The target is a DUF3347 domain-containing protein from Myxococcia, or possibly one domain of it. Its binding site spans helices, strands and neighbouring loops, and the binder is a nanobody, numbered sequentially along its chain. All structures and binding effects described here are computed; none has been measured.

Target sequence: MKPILESYLRIANSLATDSLDGVRQKAGAIAKQAAALDSGSVSGEHAAHYKNVPTNLKKAAQALSKANTLDDAREAFKKLSMPMAMWVTMSKPKDMDVLYCAMAKASWVQKHGNVRNPYYGPKMLDCGEVVGGENHAAHKH

Starting nanobody: QVQLVESGGGLVQVGGSLRLSCVVSGSIFSLFLLGWYRQAPGKRREMVADIFTSGKAYYAGSVKGRFTISRDNAKKTSYLQMNNVKPEDTGVYYCRLFLFMDYWGQGTQVTVSS

Predicted complex (target, then binder):
């Protein structure tokens, strides 16, 4: 999951700056890495609520790897962000937040810090509220 | 599977009060965001209220100050307290459970009579 998270965060940063740079390539990497997880990595009762995370990551990453416009990339990224949000919520990797923007009606994952909305970019970069986290005054706007 | 069952709808007089409930089964209720939406005849479904896991709530301007969304994680239940209801509050009210997946209830009718 760490390589997947790293590629995800780079995509999020590109979209937060209104850029497609590296987005399709990083999405292709996620799809490949998620497919390796699908080969039996997640099974049984432990995965009862979250068993579809690898499959959903692969599917959404494949769609994102084919996006030709910023709008299409952002729509596919919304779908990629749901299984990522699930994994972050369950695994609690260090220094990660799940955010939701009501105007975008979509969530994403980012490192703790200033809100960097990948759906609006500079137009509304700070649109988002941390979901389920404690208030970290040093990291809030 | 995840199921959302709304209840508490019905007929209410203008200026009256009504409490809607949504019981959720088969999910990690406490981790999801919750919402209430409504649809009047011939109109699009519109947001009424959303509540975060922290308890922070957001309201449509038309209901702010009159409606209150809340959640009870132990009972896996979302509530919409509707006070000082108006004729324009008439519609089908839908419970929504979202963030990781998007789940909707079947809806409950609210009719405000003069």

Every mutation is in the nanobody, and each variant is built on and compared with the template, the best design so far.

## Variant 1

Q: Leu34 in CDR1 has no steady target contact, while Thr53 in CDR2 hydrogen-bonds to the backbone of target Gly132. What do Leu34→Val and Thr53→Pro do?

A: The pair is predicted to be beneficial and enters the template. Val34 also lacks steady contact, but Pro53 packs against target Val131, and nanobody Leu99 reaches target Val98. Nonpolar packing may outweigh the lost hydrogen bond.

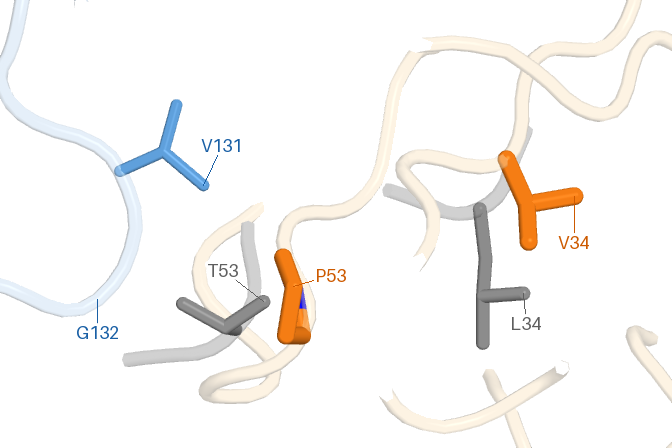
Thr53→Pro and Leu34→Val near target Val131 and Gly132, with old side chains gray, new ones orange and target residues blue. Throughout, dashed lines are the polar contacts of just the one model drawn; some don't hold up in repeat predictions, and the text doesn't count them.

## Variant 2

Q: Ile28 in CDR1 rests on target His46 and His49, and Phe52 in CDR2 on target Tyr100, Glu129 and Val131. How do Ile28→Leu and Phe52→Leu fare?

A: The variant ranks better and becomes the template. Both leucines keep their predecessors' partners, while nanobody Met47 and Tyr58 gain contact with target Lys105 and Ala102, respectively. The nanobody may settle more snugly.

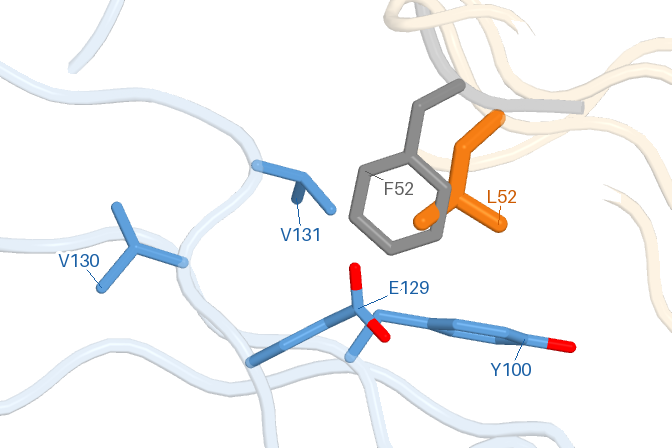
Phe52→Leu beside target Tyr100, Glu129, Val130 and Val131.

## Variant 3

Q: Leu28 touches target His46 and His49, and its CDR1 neighbour Phe32 also meets His49. What follows from Leu28→Asn and Phe32→Asn?

A: Computed binding goes down sharply, and the template stays. The model cannot place the nanobody reliably, perhaps because small polar amides cover the histidine rings poorly.

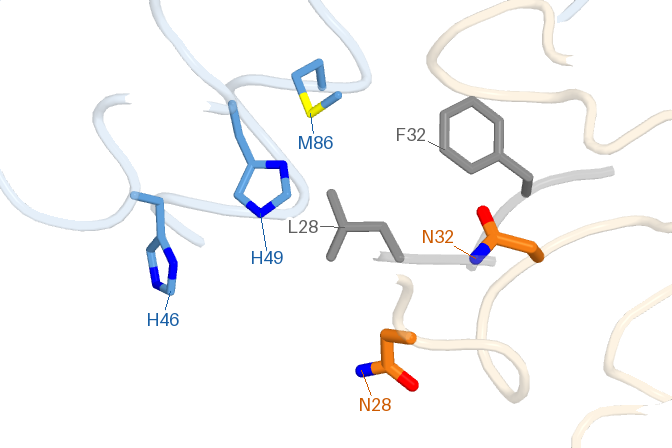
Leu28→Asn and Phe32→Asn with target His46, His49 and Met86.

## Variant 4

Q: Leu33 contacts target Tyr100, and Ala57 has no steady partner. In CDR3, Phe100 lies on target Ala85, Met86 and Thr89, while Met101 grazes target Asn52, Asn56 and Met82. What about Leu33→Ile, Ala57→Thr, Phe100→Leu and Met101→Ala?

A: This variant is predicted to bind more tightly and is carried forward. Ile33 and Leu100 keep the same partners, Thr57 has none, and Ala101 brushes target Met82 and Met86. Nanobody Ser27 gains a hydrogen bond to target His46, but Asp50 loses one to target Tyr100. No single mutation can be credited.

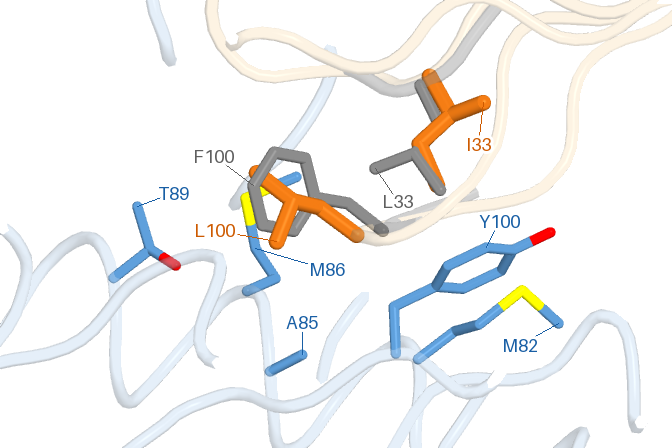
Phe100→Leu and Leu33→Ile with target Met82, Ala85, Met86, Thr89 and Tyr100.

## Variant 5

Q: Tyr58 in CDR2 touches target Ala102 and hydrogen-bonds to target Glu129. Leu99 in CDR3 packs against target Tyr100 and Val131, its backbone bonding to target Ser107. What do Tyr58→His and Leu99→Trp do?

A: They are predicted to be strongly deleterious and are dropped. No trustworthy complex emerges. Tryptophan may be too bulky for leucine's space, though His58 could also contribute.

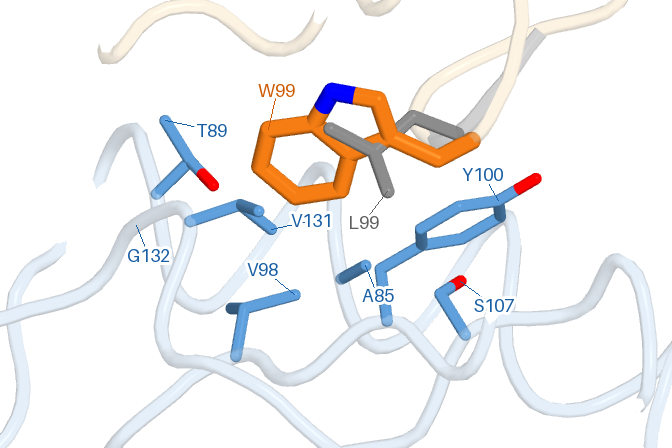
Leu99→Trp among target Ala85, Thr89, Val98, Tyr100, Ser107 and Val131.

## Variant 6

Q: Leu100 covers target Ala85, Met86 and Thr89, and Ala101 lightly touches target Met82 and Met86. How do Leu100→Phe and Ala101→Ser compare?

A: The pair is predicted to be neutral, leaving the template unchanged. Phe100 covers the same helical patch, and Ser101 only skims target Asn56 and Met82. Contacts gained in CDR2 may offset those lost in CDR1.

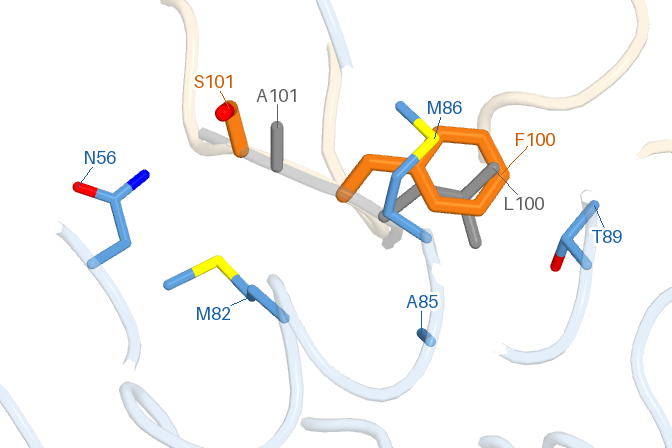
Leu100→Phe and Ala101→Ser near target Asn56, Met82, Ala85, Met86 and Thr89.

## Variant 7

Q: Leu99 sits against target Tyr100, Val131 and Ser107, while Ala101 grazes target Met82 and Met86. What is the effect of Leu99→Phe and Ala101→Val?

A: By the model, this variant is much less likely to bind, and it is set aside. Its position on the target is uncertain. Either larger side chain could crowd CDR3.

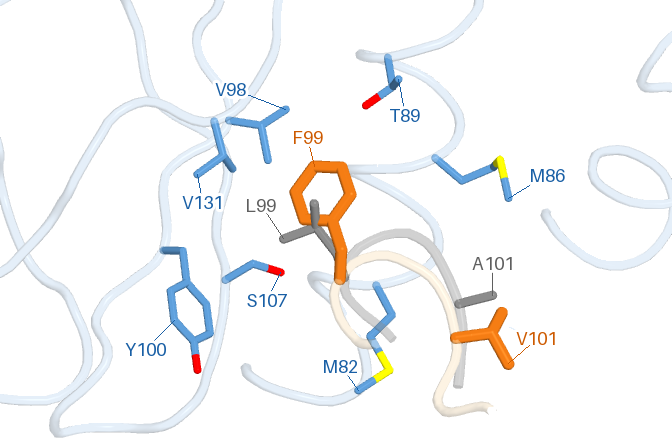
Leu99→Phe and Ala101→Val near target Met82, Met86, Val98, Tyr100 and Val131.

## Variant 8

Q: Tyr58 contacts target Ala102 and hydrogen-bonds to target Glu129, and Leu100 lies on target Ala85, Met86 and Thr89. What do Tyr58→Val and Leu100→Phe bring?

A: Computed binding goes up, making this the template. Val58 keeps Ala102 without the hydrogen bond, and Phe100 keeps the helical patch. Nanobody Tyr37 now meets target Lys105, and Asp50 bonds to and packs against target Tyr100, although CDR1 loses some contacts. Since Phe100 was part of a neutral pair earlier, the compact Val58 may be what helps, but it is not tested alone.

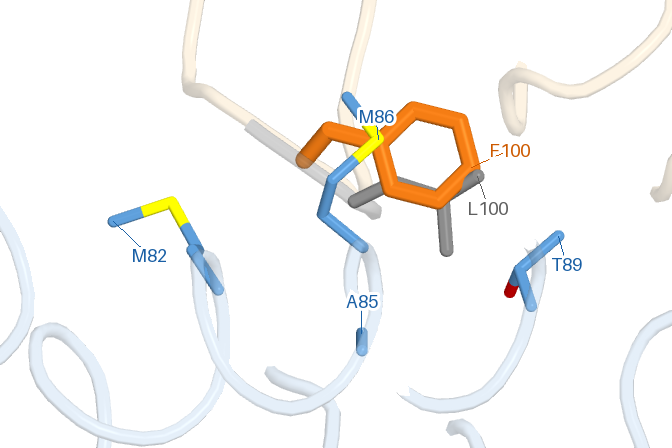
Leu100→Phe against target Met82, Ala85, Met86 and Thr89.

## Variant 9

Q: In this template, Leu28 rests on target His49, and Leu99 on target Ala85 and Val131. How do Leu28→Gln and Leu99→Tyr fare?

A: The variant ranks far worse and is discarded. Gln28 has no steady contact. Tyr99 hydrogen-bonds to target Thr89 and touches target Val98 and Val131, but nanobody Phe100 loses Thr89. The new bond apparently cannot repay the lost packing.

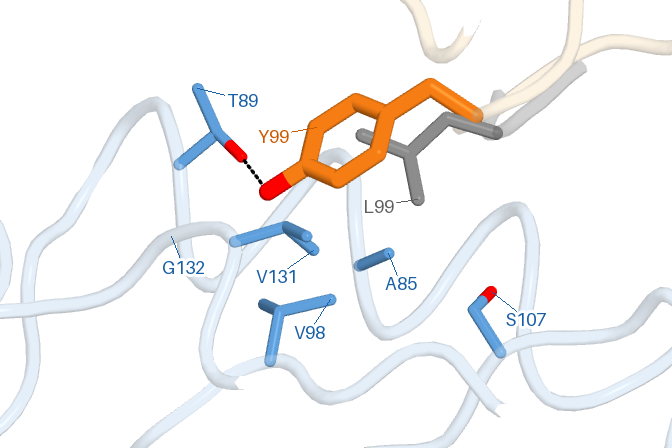
Leu99→Tyr with target Ala85, Thr89, Val98 and Val131.

## Variant 10

Q: Lys56 in CDR2 forms a salt bridge with target Glu129, and Leu99 touches target Ala85 and Val131. What happens with Lys56→Tyr and Leu99→Met?

A: The variant is predicted to bind more weakly, so the template stands. Tyr56 packs on and hydrogen-bonds to Glu129 but offers no opposite charge. Met99 keeps Val131 and trades Ala85 for target Val98. Either change could be responsible.

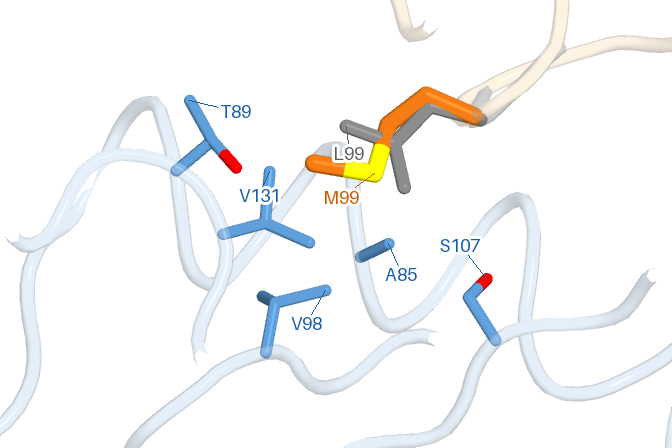
Leu99→Met near target Ala85, Thr89, Val98 and Val131.

## Variant 11

Q: Ser27 hydrogen-bonds to target His49, and Ile33 packs against target Tyr100. Leu52 skims target Tyr100, Glu129 and Val130, and Leu99 contacts target Ala85 and Val131. What about Ser27→Tyr, Ile33→Asn, Leu52→Gln and Leu99→Phe?

A: Computed binding falls steeply, and none is kept. No dependable arrangement is found. Polar residues beside target Tyr100 and a ring at position 99 are plausible causes, but cannot be separated.

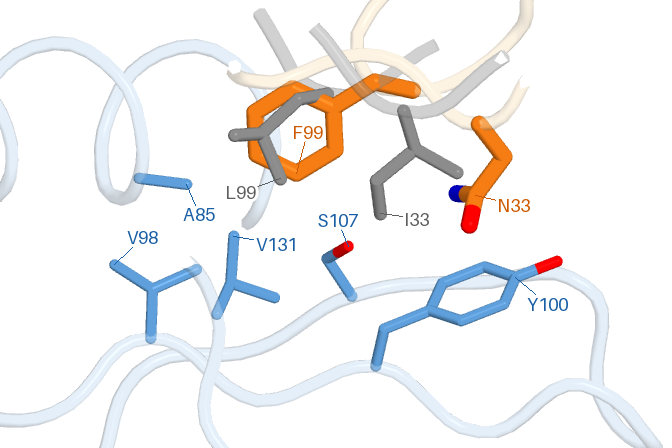
Leu99→Phe and Ile33→Asn with target Ala85, Val98, Tyr100 and Val131.

## Variant 12

Q: Asp50 in CDR2 touches and hydrogen-bonds to target Tyr100, while Leu99 meets target Ala85 and Val131. What do Asp50→Phe and Leu99→Tyr do?

A: The pair is predicted to be highly deleterious and is not adopted. The model settles on no convincing complex. Phenylalanine cannot make aspartate's hydrogen bond, and both rings may crowd the interface.

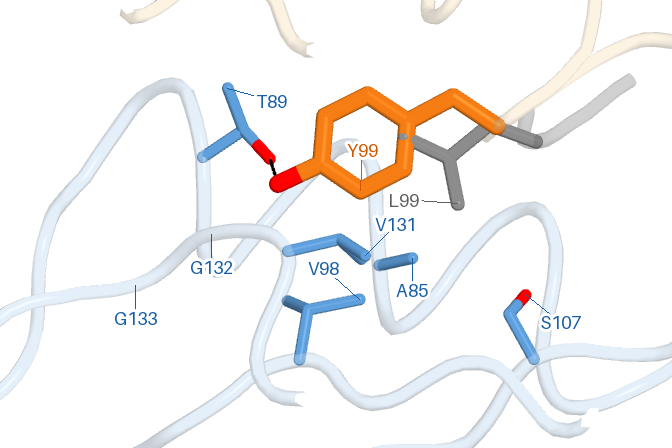
Leu99→Tyr near target Ala85, Thr89, Val98, Val131 and Gly132.

## Variant 13

Q: Leu99 lies against target Ala85 and Val131, and Ala101 just reaches target Met82. How do Leu99→Ser and Ala101→Met rank?

A: They rank much worse, and the template holds. Ser99 makes a backbone hydrogen bond to target Ser107 but gives up leucine's packing, probably leaving a gap. Met101 reaches target Met86, while nanobody Arg96 loses its bond to the backbone of target Lys105.

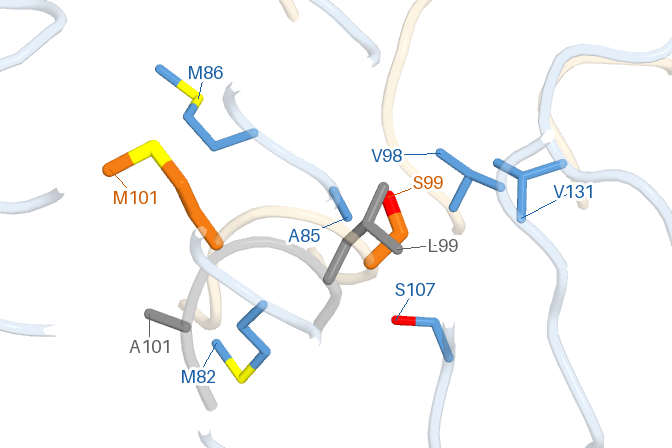
Leu99→Ser and Ala101→Met with target Met82, Ala85, Met86, Ser107 and Val131.

## Variant 14

Q: Leu28 contacts target His49, and Leu99 contacts target Ala85 and Val131. What results from Leu28→Thr and Leu99→Asn?

A: The variant is less likely to bind, by the model, and is left behind. Thr28 has no steady partner, and Asn99 only brushes its surroundings. Both positions seem to prefer leucine's nonpolar reach.

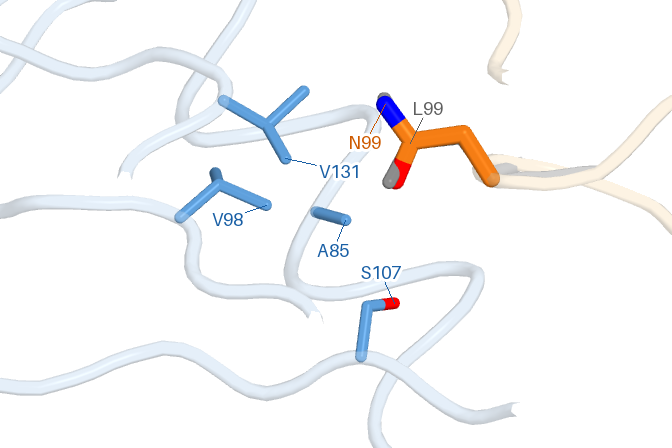
Leu99→Asn near target Ala85, Val98, Ser107 and Val131.

## Variant 15

Q: In CDR3, Phe98 packs against target Met82, Tyr100, Ala106 and Ser107, while Asp102 grazes Met82. What do Phe98→Asp and Asp102→Val do?

A: The variant is predicted to bind far more weakly and is not retained. Val102 packs on Met82, but Asp98 makes only glancing contacts. Nanobody Tyr37 loses target Lys105, and Asp50 loses target Tyr100. A small charged group probably cannot replace the ring in this largely nonpolar setting.

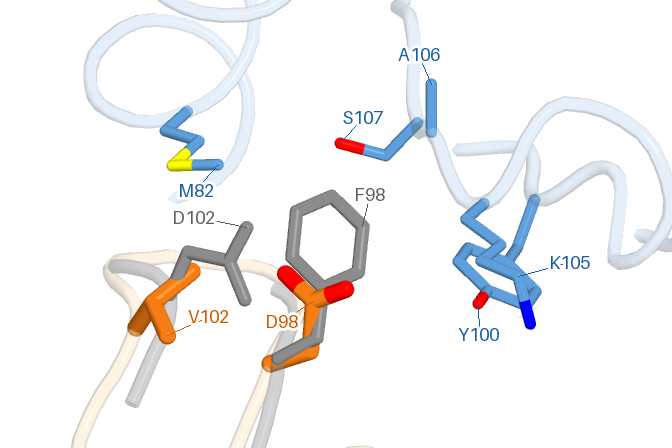
Phe98→Asp and Asp102→Val with target Met82, Tyr100, Lys105, Ala106 and Ser107.

## What the predictions favor

Variant 8 is the best overall, ranking far better than the start, with a confidently modelled interface. It carries Ile28→Leu, Leu33→Ile, Leu34→Val, Phe52→Leu, Thr53→Pro, Ala57→Thr, Tyr58→Val and Met101→Ala.

Final nanobody: QVQLVESGGGLVQVGGSLRLSCVVSGSLFSLFIVGWYRQAPGKRREMVADILPSGKTVYAGSVKGRFTISRDNAKKTSYLQMNNVKPEDTGVYYCRLFLFADYWGQGTQVTVSS

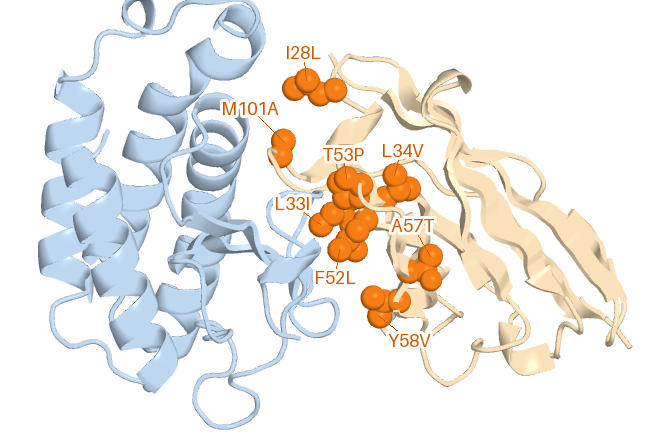
The final complex, with the target pale blue, the nanobody pale orange and side chains that differ from the start as orange spheres.

The predictions favor a nonpolar CDR3 core: Phe98 against target Met82 and Tyr100, Leu99 against target Ala85 and Val131, and phenylalanine or leucine at position 100 over target Ala85, Met86 and Thr89. Around it, nanobody Leu28, Ile33, Pro53 and Val58 pack on target His49, Tyr100, Val131 and Ala102, respectively, and framework Tyr37 meets target Lys105. Polar support comes from nanobody Ser27 to target His49, Asp50 to target Tyr100, Lys56 to target Glu129, and Arg96 to the backbone of target Lys105.

Every variant replacing Leu99, whether with a ring, methionine or a polar residue, ranks worse, though always alongside other mutations. With the same caveat, the predictions favor avoiding polar residues at nanobody positions 28, 32, 33 and 98, and aromatic rings in place of Asp50 or Lys56.